Researcher: The target is a nucleoid-associated protein, with this sequence: MTVQDYLLKFRKINSLESLEKLFDHLNYTLSDNQDIINMYRAADHRRAELVSGGRLFNVGEVPKSVWRYVV

The starting design is an antibody Fv: VH: EVQLVQSGAEVKKPGESLKISCKGSGYDFSSSFIGWVRQMPGKGLEWMGMIYVASGATRYSPSFQGQVTISADKSITTAYLQWSSLKASDTAMYYCARIYPEGGDLRYDPWGQGTLVTVSS VL: DIVMTQTPLSSPVTLGQPASISCRSSQSLLLSNGNTYLSWLQQRPGQPPRLLIYKVSNRFSGVPDRFSGSGAGTDFTLKISRVEAEDVGVYYCMQDNILPITFGGGTKVEIK

Structure prediction before any mutation:
């Protein structure tokens, strides 16, 4: 699955708490290295969207200023 | 130029704790993965795990799960490998390496110079 | 875990002659996306490993063209067309398709 594929999965979630639950589940179950890396990047992208009031960004287009708020 | 500089050699006794470091420079540290690799004396390479620096998310090799902790502090561009209680069998060279996930390629480059950890009574 | 088996364990070579190193995986490294993440590393005496070849056959930046990689599925080869003194060291194959990442046992190349 691509970064975009995982981002679409995470976009069904509207809270950081629920996001981290799905992230923990995927992190436990995935063994394909490309899937894991793509999932990690997508989860971080979704964290950026959620801390921006739910504003959606295309992959690779999260403004640098937003990343300061992702913990 | 892109560099990973590791902390200096360590001589420890069994049961002691240890935290070794891997400091990155010359690239965007927070957007990368750092992997840790063990090389026991006269032996080959063993992957211990990796950390996505941006989020702190980790994956461990099953052989090392629960044996070590991998962490990072992106504010000082540093990754860490730590033991709560060292064993003599932890005597080895430990390398960090950048894993660069660009264009679908995973490349272990660069490697740190290594940290020799010696654990003996 | 994917087991990576290298042969030979030691490869003494006459300077200027070729060397060939075999790596076999316990399962196919051909992913459904058509990629195979098989790399070759060189470790010179007293130095950290360095990347030579990635994705089976792609030479990393700065690697001389005397190094070549080939193979598919479970069977892979690193060739050095003309061994130079600086090529002395241990060579490892590495797969990063499925975690945990695993390495071959290494092949020592030395001048005889």
């Amino acid at each position: 699955m691509t970064v975009q594929d995982y981002l679409l999965k995470f976009r069904k979630i509207n809270s950081l708490e629920s996001l981290e639950k799905l992230f923990d589940h995927l992190n436990y179950t995935l063994s394909d290295n490309q899937d894991i890396i793509n999932m990690y990047r997508a989860a971080d992208h979704r964290r950026a969207e959620l801390v921006s009031g739910g504003r959606l960004f295309n992959v690779g287009e999260v403004p640098k200023s937003v990343w300061r708020y992702v913990v | 130029e892109v560099q990973l500089v590791q902390s200096g050699a360590e001589v420890k006794k069994p049961g002691e704790s240890l935290k070794i470091s891997c400091k990155g420079s010359g690239y965007d540290f927070s957007s990368s993965f750092i992997g840790w690799v063990r090389q026991m004396p006269g032996k080959g390479l063993e992957w211990m795990g990796m950390i996505y620096v941006a989020s702190g998310a980790t994956r461990y090799s099953p052989s090392f799960q629960g044996q070590v902790t991998i962490s990072a502090d992106k504010s000082i561009t540093t990754a860490y490998l730590q033991w709560s209680s060292l064993k003599a069998s932890d005597t080895a060279m430990y390398y960090c390496a950048r894993i660069y996930p660009e264009g679908g390629d995973l490349r272990y480059d660069p490697w740190g110079q290594g940290t020799l950890v010696t654990v003996s009574s | 875990d994917i087991v990576m088996t290298q042969t030979p364990l030691s490869s003494p070579v006459t300077l200027g002659q070729p060397a060939s190193i075999s790596c076999r995986s316990s399962q196919s490294l051909l992913l459904s996306n058509g990629n195979t993440y098989l790399s070759w590393l060189q470790q010179r005496p007293g130095q950290p490993p360095r990347l030579l070849i990635y994705k089976v056959s792609n030479r990393f930046s700065g690697v001389p063209d005397r190094f070549s990689g080939s193979g598919a599925g479970t069977d892979f080869t690193l060739k050095i067309s003309r061994v130079e003194a600086e090529d002395v060291g241990v060579y490892y194959c590495m797969q990063d398709n499925i975690l945990p990442i695993t390495f071959g046992g290494g092949t020592k190349v030395e001048i005889k």

How does it sit on the target?

Modeller: Binder residues carry VH or VL here, all others are the target's, and numbering runs sequentially along each chain. The site is mostly helical. VH Phe33, VH Tyr52 and VH Ala57 together cover Phe23, Ile37, Tyr40, Arg41 and Asp44, while CDR-H3 leans on Ile37. VH Thr58 and VH Arg59 add hydrogen bonds around Asn27, and the CDR-L3 backbone bonds to Ser31 and Asn33. All structures and outcomes come from computational prediction, with no assay behind them.

Researcher: What does VL Leu99→Ser do in CDR-L3?

Modeller: Predicted affinity is far higher, and this candidate becomes the current lead. Serine keeps the backbone hydrogen bond with Ser31 but gives up leucine's packing against Asn33 and Ile36. Elsewhere, VH Ser31 and VH Arg59 gain hydrogen bonds to Arg41 and Asn27, respectively, and VH Tyr100 replaces VH Leu106 against Ile37. The local contacts don't explain so large a gain.

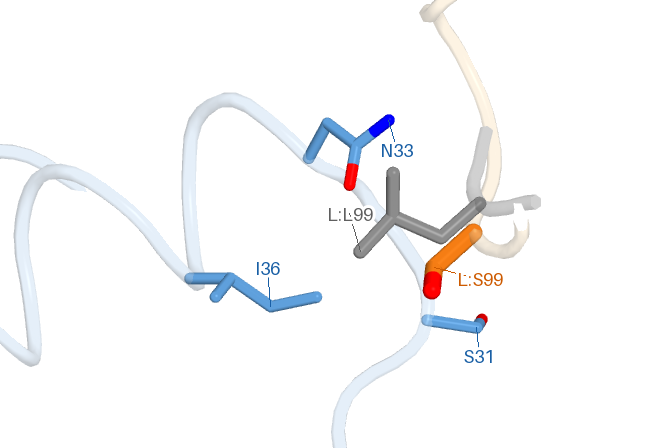
VL Leu99→Ser beside Ser31, Asn33 and Ile36, with the old side chain gray, the new one orange and target residues blue. The close-ups each come from a single predicted structure, whose polar contacts are dashed; the text goes by what most predictions agree on, which may be fewer bonds.

Researcher: And VH Arg59→Ser, in CDR-H2?

Modeller: It scores below the current lead. Arginine hydrogen-bonds to Asn27 and the Leu30 backbone and lies against Ile36, whereas serine only grazes Tyr40. It is probably too short to reach those partners, so arginine stays.

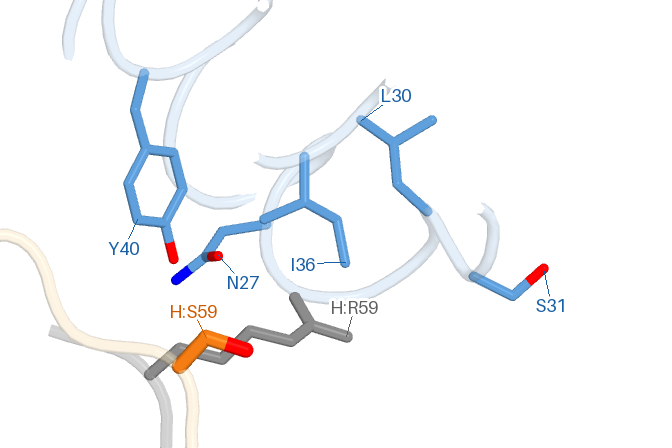
VH Arg59→Ser with target Asn27, Leu30, Ile36 and Tyr40.

Researcher: How does VH Pro101→Asp fare in CDR-H3?

Modeller: It underperforms badly in silico and is dropped. Proline hardly meets Arg41, and aspartate forms a salt bridge with it. However, VH Tyr100 loses its contacts with Ile37 and Arg41, and VH Arg107 its hydrogen bond to Gln34. Proline's rigid ring may hold the loop in a shape worth more than the new charge pair.

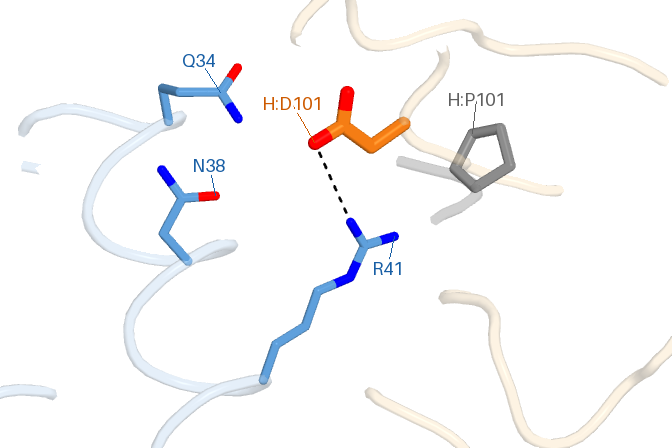
VH Pro101→Asp near target Gln34, Asn38 and Arg41, with the old binder overlaid on the new pose.

Researcher: What about VL Asp96→Leu, in CDR-L3?

Modeller: This candidate scores above the current lead and replaces it. Either residue bonds to Asn33 through its backbone, so the differences lie elsewhere. VH Phe33 now packs against Arg41 and VH Glu102 forms a salt bridge with it, while the contacts gained with VL Ser99 disappear. Removing the charge may help indirectly, by changing how the loops settle.

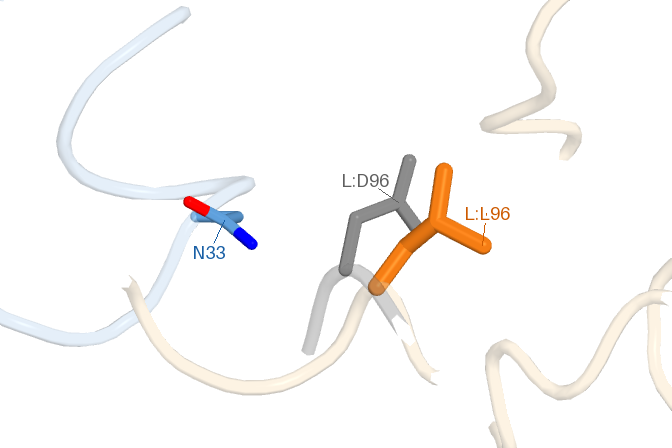
VL Asp96→Leu beside target Asn33.

Researcher: What happens with VH Phe33→Ile, in CDR-H1?

Modeller: Predicted affinity is lower, so phenylalanine stays. Its ring spans Ile37, Tyr40 and Arg41, while isoleucine misses Arg41. VH Tyr52 also slips off Arg41, though it gains a hydrogen bond to Asp44. This helical face seems to suit a broad, flat side chain.

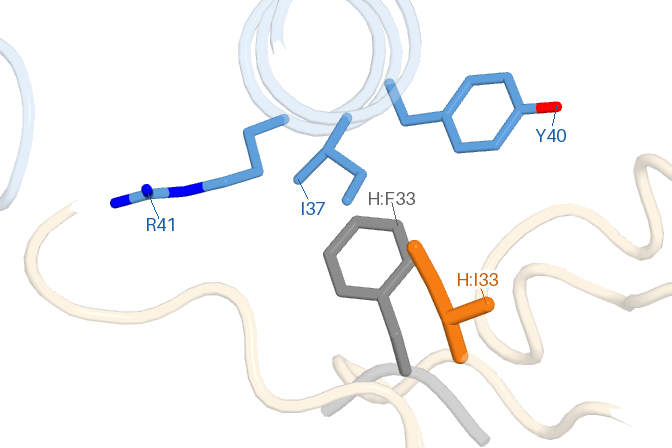
VH Phe33→Ile with target Ile37, Tyr40 and Arg41.

Researcher: And VL Asn97→Leu, in CDR-L3?

Modeller: It scores about level with the current lead and isn't kept. The hydrogen bond with Asn33 runs between backbones, so it survives the swap. New packing by VH Met50 and VH Leu106 brings no evident benefit.

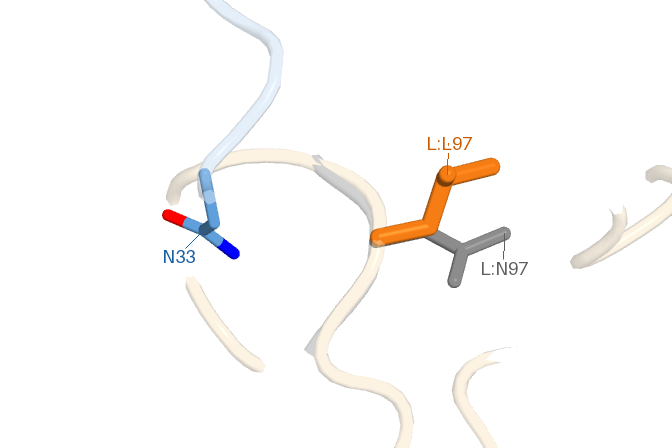
VL Asn97→Leu beside target Asn33.

Researcher: What does VH Ser55→Arg do in CDR-H2?

Modeller: It scores far below the current lead, which stands. Serine sits at the edge of Asp44 and Arg47. Arginine reaches a salt bridge with Glu20 and contacts Val71, but it also brings its positive charge against Arg47, and VH Thr58 loses its bond to Asn27. Repulsion and crowding plausibly outweigh the additions.

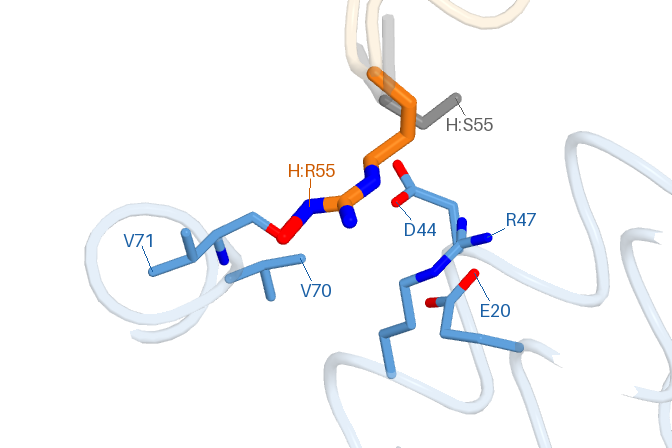
VH Ser55→Arg among target Glu20, Asp44, Arg47 and Val71.

Researcher: And VH Ser55→Ala at the same position?

Modeller: That underperforms in silico, and serine is retained. Alanine brushes Asp44 and Arg47 just as serine does, so the contacts don't explain the drop. A small hydroxyl group may simply suit these charged surroundings better than a methyl.

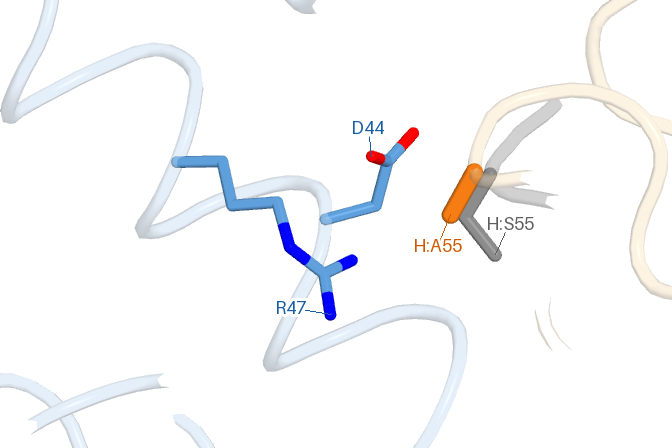
VH Ser55→Ala near target Asp44 and Arg47.

Researcher: How about VL Ile101→Leu, in CDR-L3?

Modeller: It outperforms the current lead in silico and is carried forward. Isoleucine scarcely reaches Asn33, whereas leucine rests against it. VH Met50 also settles onto Ile36 and Ile37, although VL Tyr37 loses a hydrogen bond to Gln34. The two side chains are the same size, so moving the branch outward probably improves the fit.

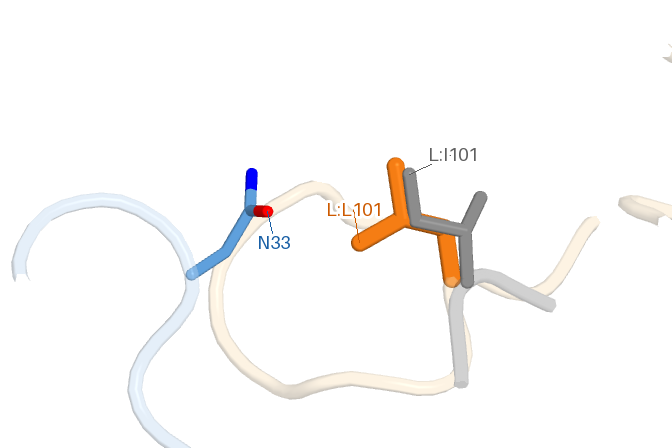
VL Ile101→Leu beside target Asn33.

Researcher: What if VL Ser99→Leu restores the starting residue there?

Modeller: Predicted affinity is essentially unchanged, so serine stays. Leucine keeps the Ser31 backbone bond and regains Asn33 and Ile36, while VH Met50 loses Ile37 and VH Ser55 loses its packing against Asp44. Serine's earlier advantage apparently depends on the surrounding residues.

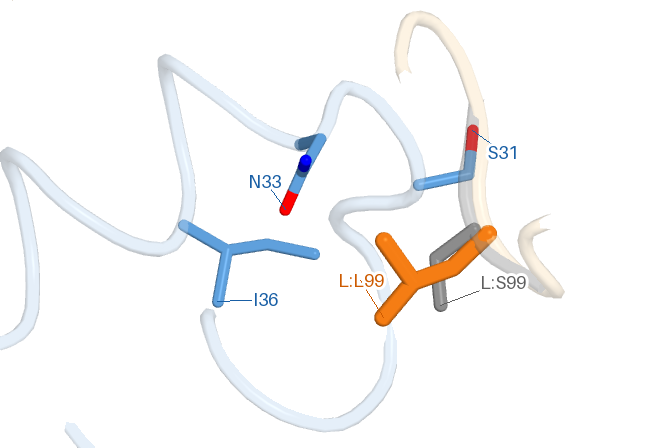
VL Ser99→Leu with target Ser31, Asn33 and Ile36.

Researcher: What comes of VL Leu31→His, in CDR-L1?

Modeller: The candidate roughly ties in silico and isn't adopted. Leucine only skims Asp32, while histidine packs against it and hydrogen-bonds to it. That gain may be offset as VH Met50 leaves Ile37 and VH Lys74, in the framework, loses its bond to the Val70 backbone.

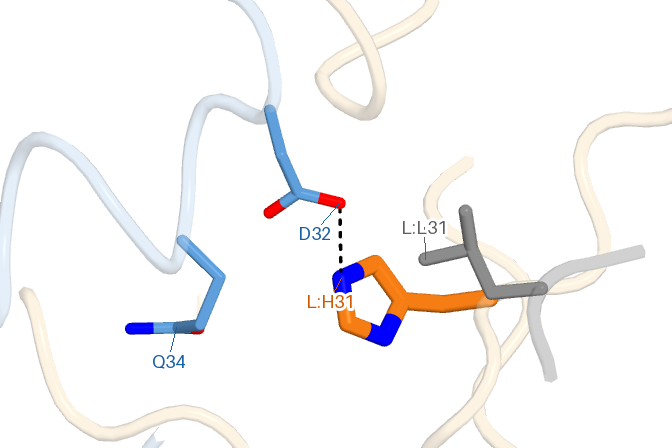
VL Leu31→His near target Asp32 and Gln34.

Researcher: How does VH Pro101→Asp behave in the current lead?

Modeller: Predicted affinity is far lower, and proline remains. Here the proline backbone bonds to Gln34. Aspartate trades that for packing against Ile37 and a salt bridge with Arg41, but VH Glu102 loses its own bridge to Arg41. The charge pair merely moves, again perhaps at the cost of loop shape.

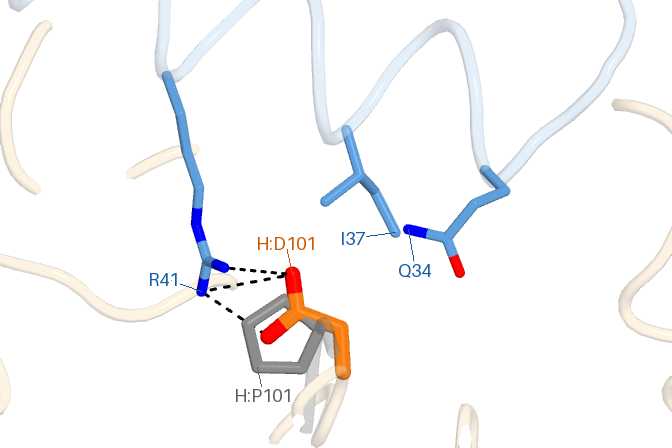
VH Pro101→Asp with target Gln34, Ile37 and Arg41.

Researcher: And the mutation VL Leu101→Tyr?

Modeller: It scores far below the current lead and is set aside. Leucine packs against Asn33, but the tyrosine candidate cannot be placed reliably on the target, so there are no new contacts to interpret. The ring may be too bulky for this spot.

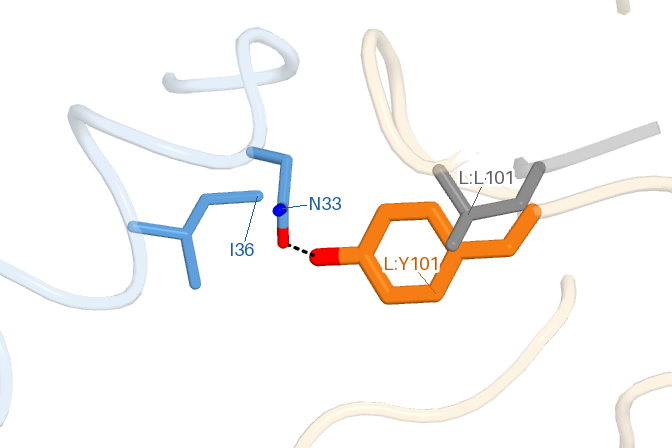
VL Leu101→Tyr with target Asn33 and Ile36.

Researcher: What does the reversal VL Leu96→Asp give?

Modeller: Much lower predicted affinity, so leucine is kept. The backbone bond to Asn33 fades to a marginal contact, VH Pro101 loses its bond to Gln34, and the salt bridge from VH Glu102 to Arg41 breaks. That bridge accompanies leucine in both comparisons, suggesting that this position helps to place CDR-H3.

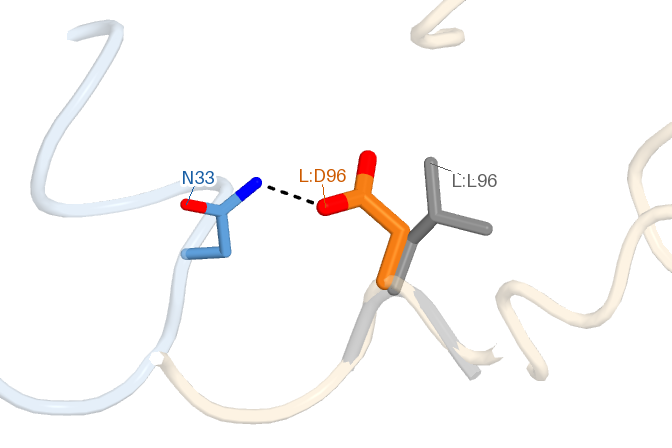
VL Leu96→Asp beside target Asn33.

Researcher: What about VL Asn97→Leu, now that VL Leu101 is present?

Modeller: Again it scores about the same, and asparagine stays. The backbone bond with Asn33 persists, and VL Ile98 adds packing against Asp32. The main chain appears to do the work at this position.

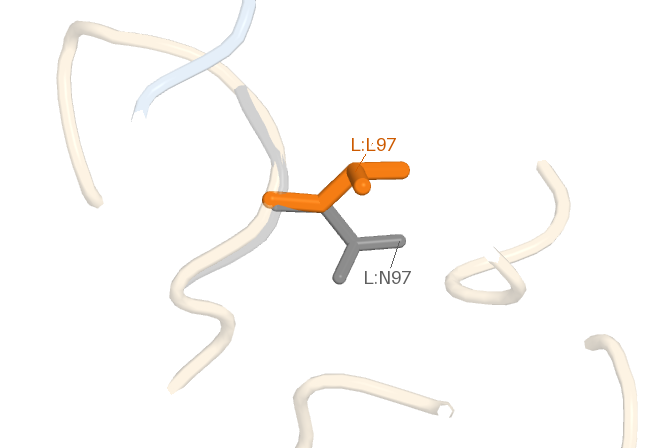
Close-up of VL Asn97→Leu.

Researcher: And VH Thr58→Gln, in CDR-H2?

Modeller: There is no real change in predicted affinity, so the current lead holds. Both residues bond to Asn27 and Tyr40 through their backbone, which is probably why the swap matters little.

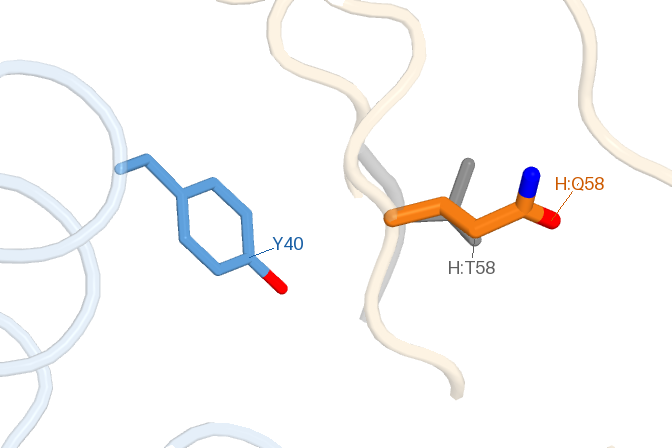
VH Thr58→Gln beside target Tyr40.

Researcher: How does VH Phe33→Met compare?

Modeller: It underperforms by a wide margin in silico and is rejected. Methionine keeps Ile37 and Arg41 but loses Tyr40, while VH Met50 shifts onto Tyr40 and leaves Ile36 and Ile37. Like isoleucine, a flexible chain seems unable to cover the whole patch that the ring does.

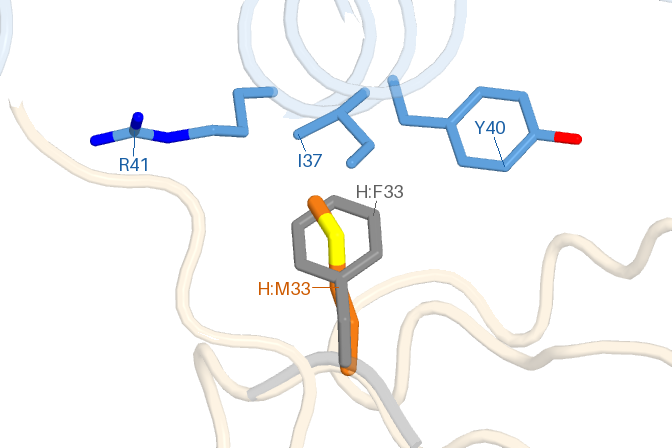
VH Phe33→Met with target Ile37, Tyr40 and Arg41.

Researcher: Which design is best overall?

Modeller: The one carrying VL Asp96→Leu/Leu99→Ser/Ile101→Leu. Its predicted affinity is far higher than the starting design's, and its interface is modelled with confidence.

Its sequence is: VH: EVQLVQSGAEVKKPGESLKISCKGSGYDFSSSFIGWVRQMPGKGLEWMGMIYVASGATRYSPSFQGQVTISADKSITTAYLQWSSLKASDTAMYYCARIYPEGGDLRYDPWGQGTLVTVSS VL: DIVMTQTPLSSPVTLGQPASISCRSSQSLLLSNGNTYLSWLQQRPGQPPRLLIYKVSNRFSGVPDRFSGSGAGTDFTLKISRVEAEDVGVYYCMQLNISPLTFGGGTKVEIK

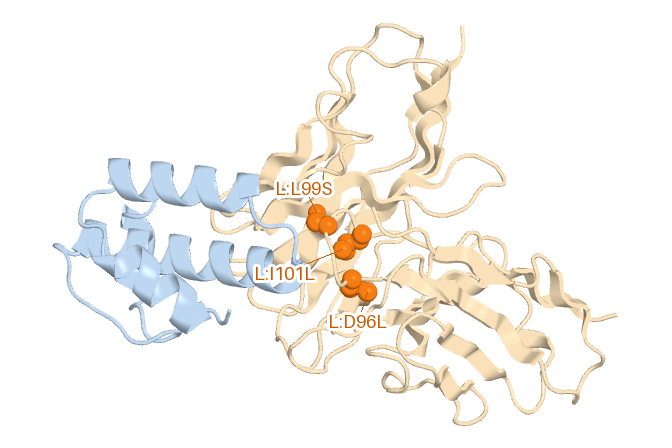
The final complex, with the target pale blue, the binder pale orange and side chains that differ from the start as orange spheres.

Researcher: So what does this target want from a binder?

Modeller: The predictions favor aromatic cover over Ile37, Tyr40 and Arg41, supplied by VH Phe33 alongside VH Tyr52. They also favor a long hydrogen-bond donor, VH Arg59, reaching Asn27 and Leu30, and a small polar residue, VH Ser55, beside Asp44 and Arg47. In CDR-H3 they prefer VH Pro101, with the salt bridge to Arg41 left to VH Glu102.

Around Ser31 and Asn33, they favor CDR-L3 backbone hydrogen bonds, with leucine at VL 96 and VL 101. Serine at VL 99 helps in the starting design but only matches leucine later. VL 31, VL 97 and VH 58 tolerate the alternatives tried.

They weigh against replacing the ring at VH 33, shortening VH 59, arginine or alanine at VH 55, aspartate at VH 101 or VL 96, and tyrosine at VL 101. In these models, a new salt bridge is a poor bargain when it displaces existing contacts or brings like charges together.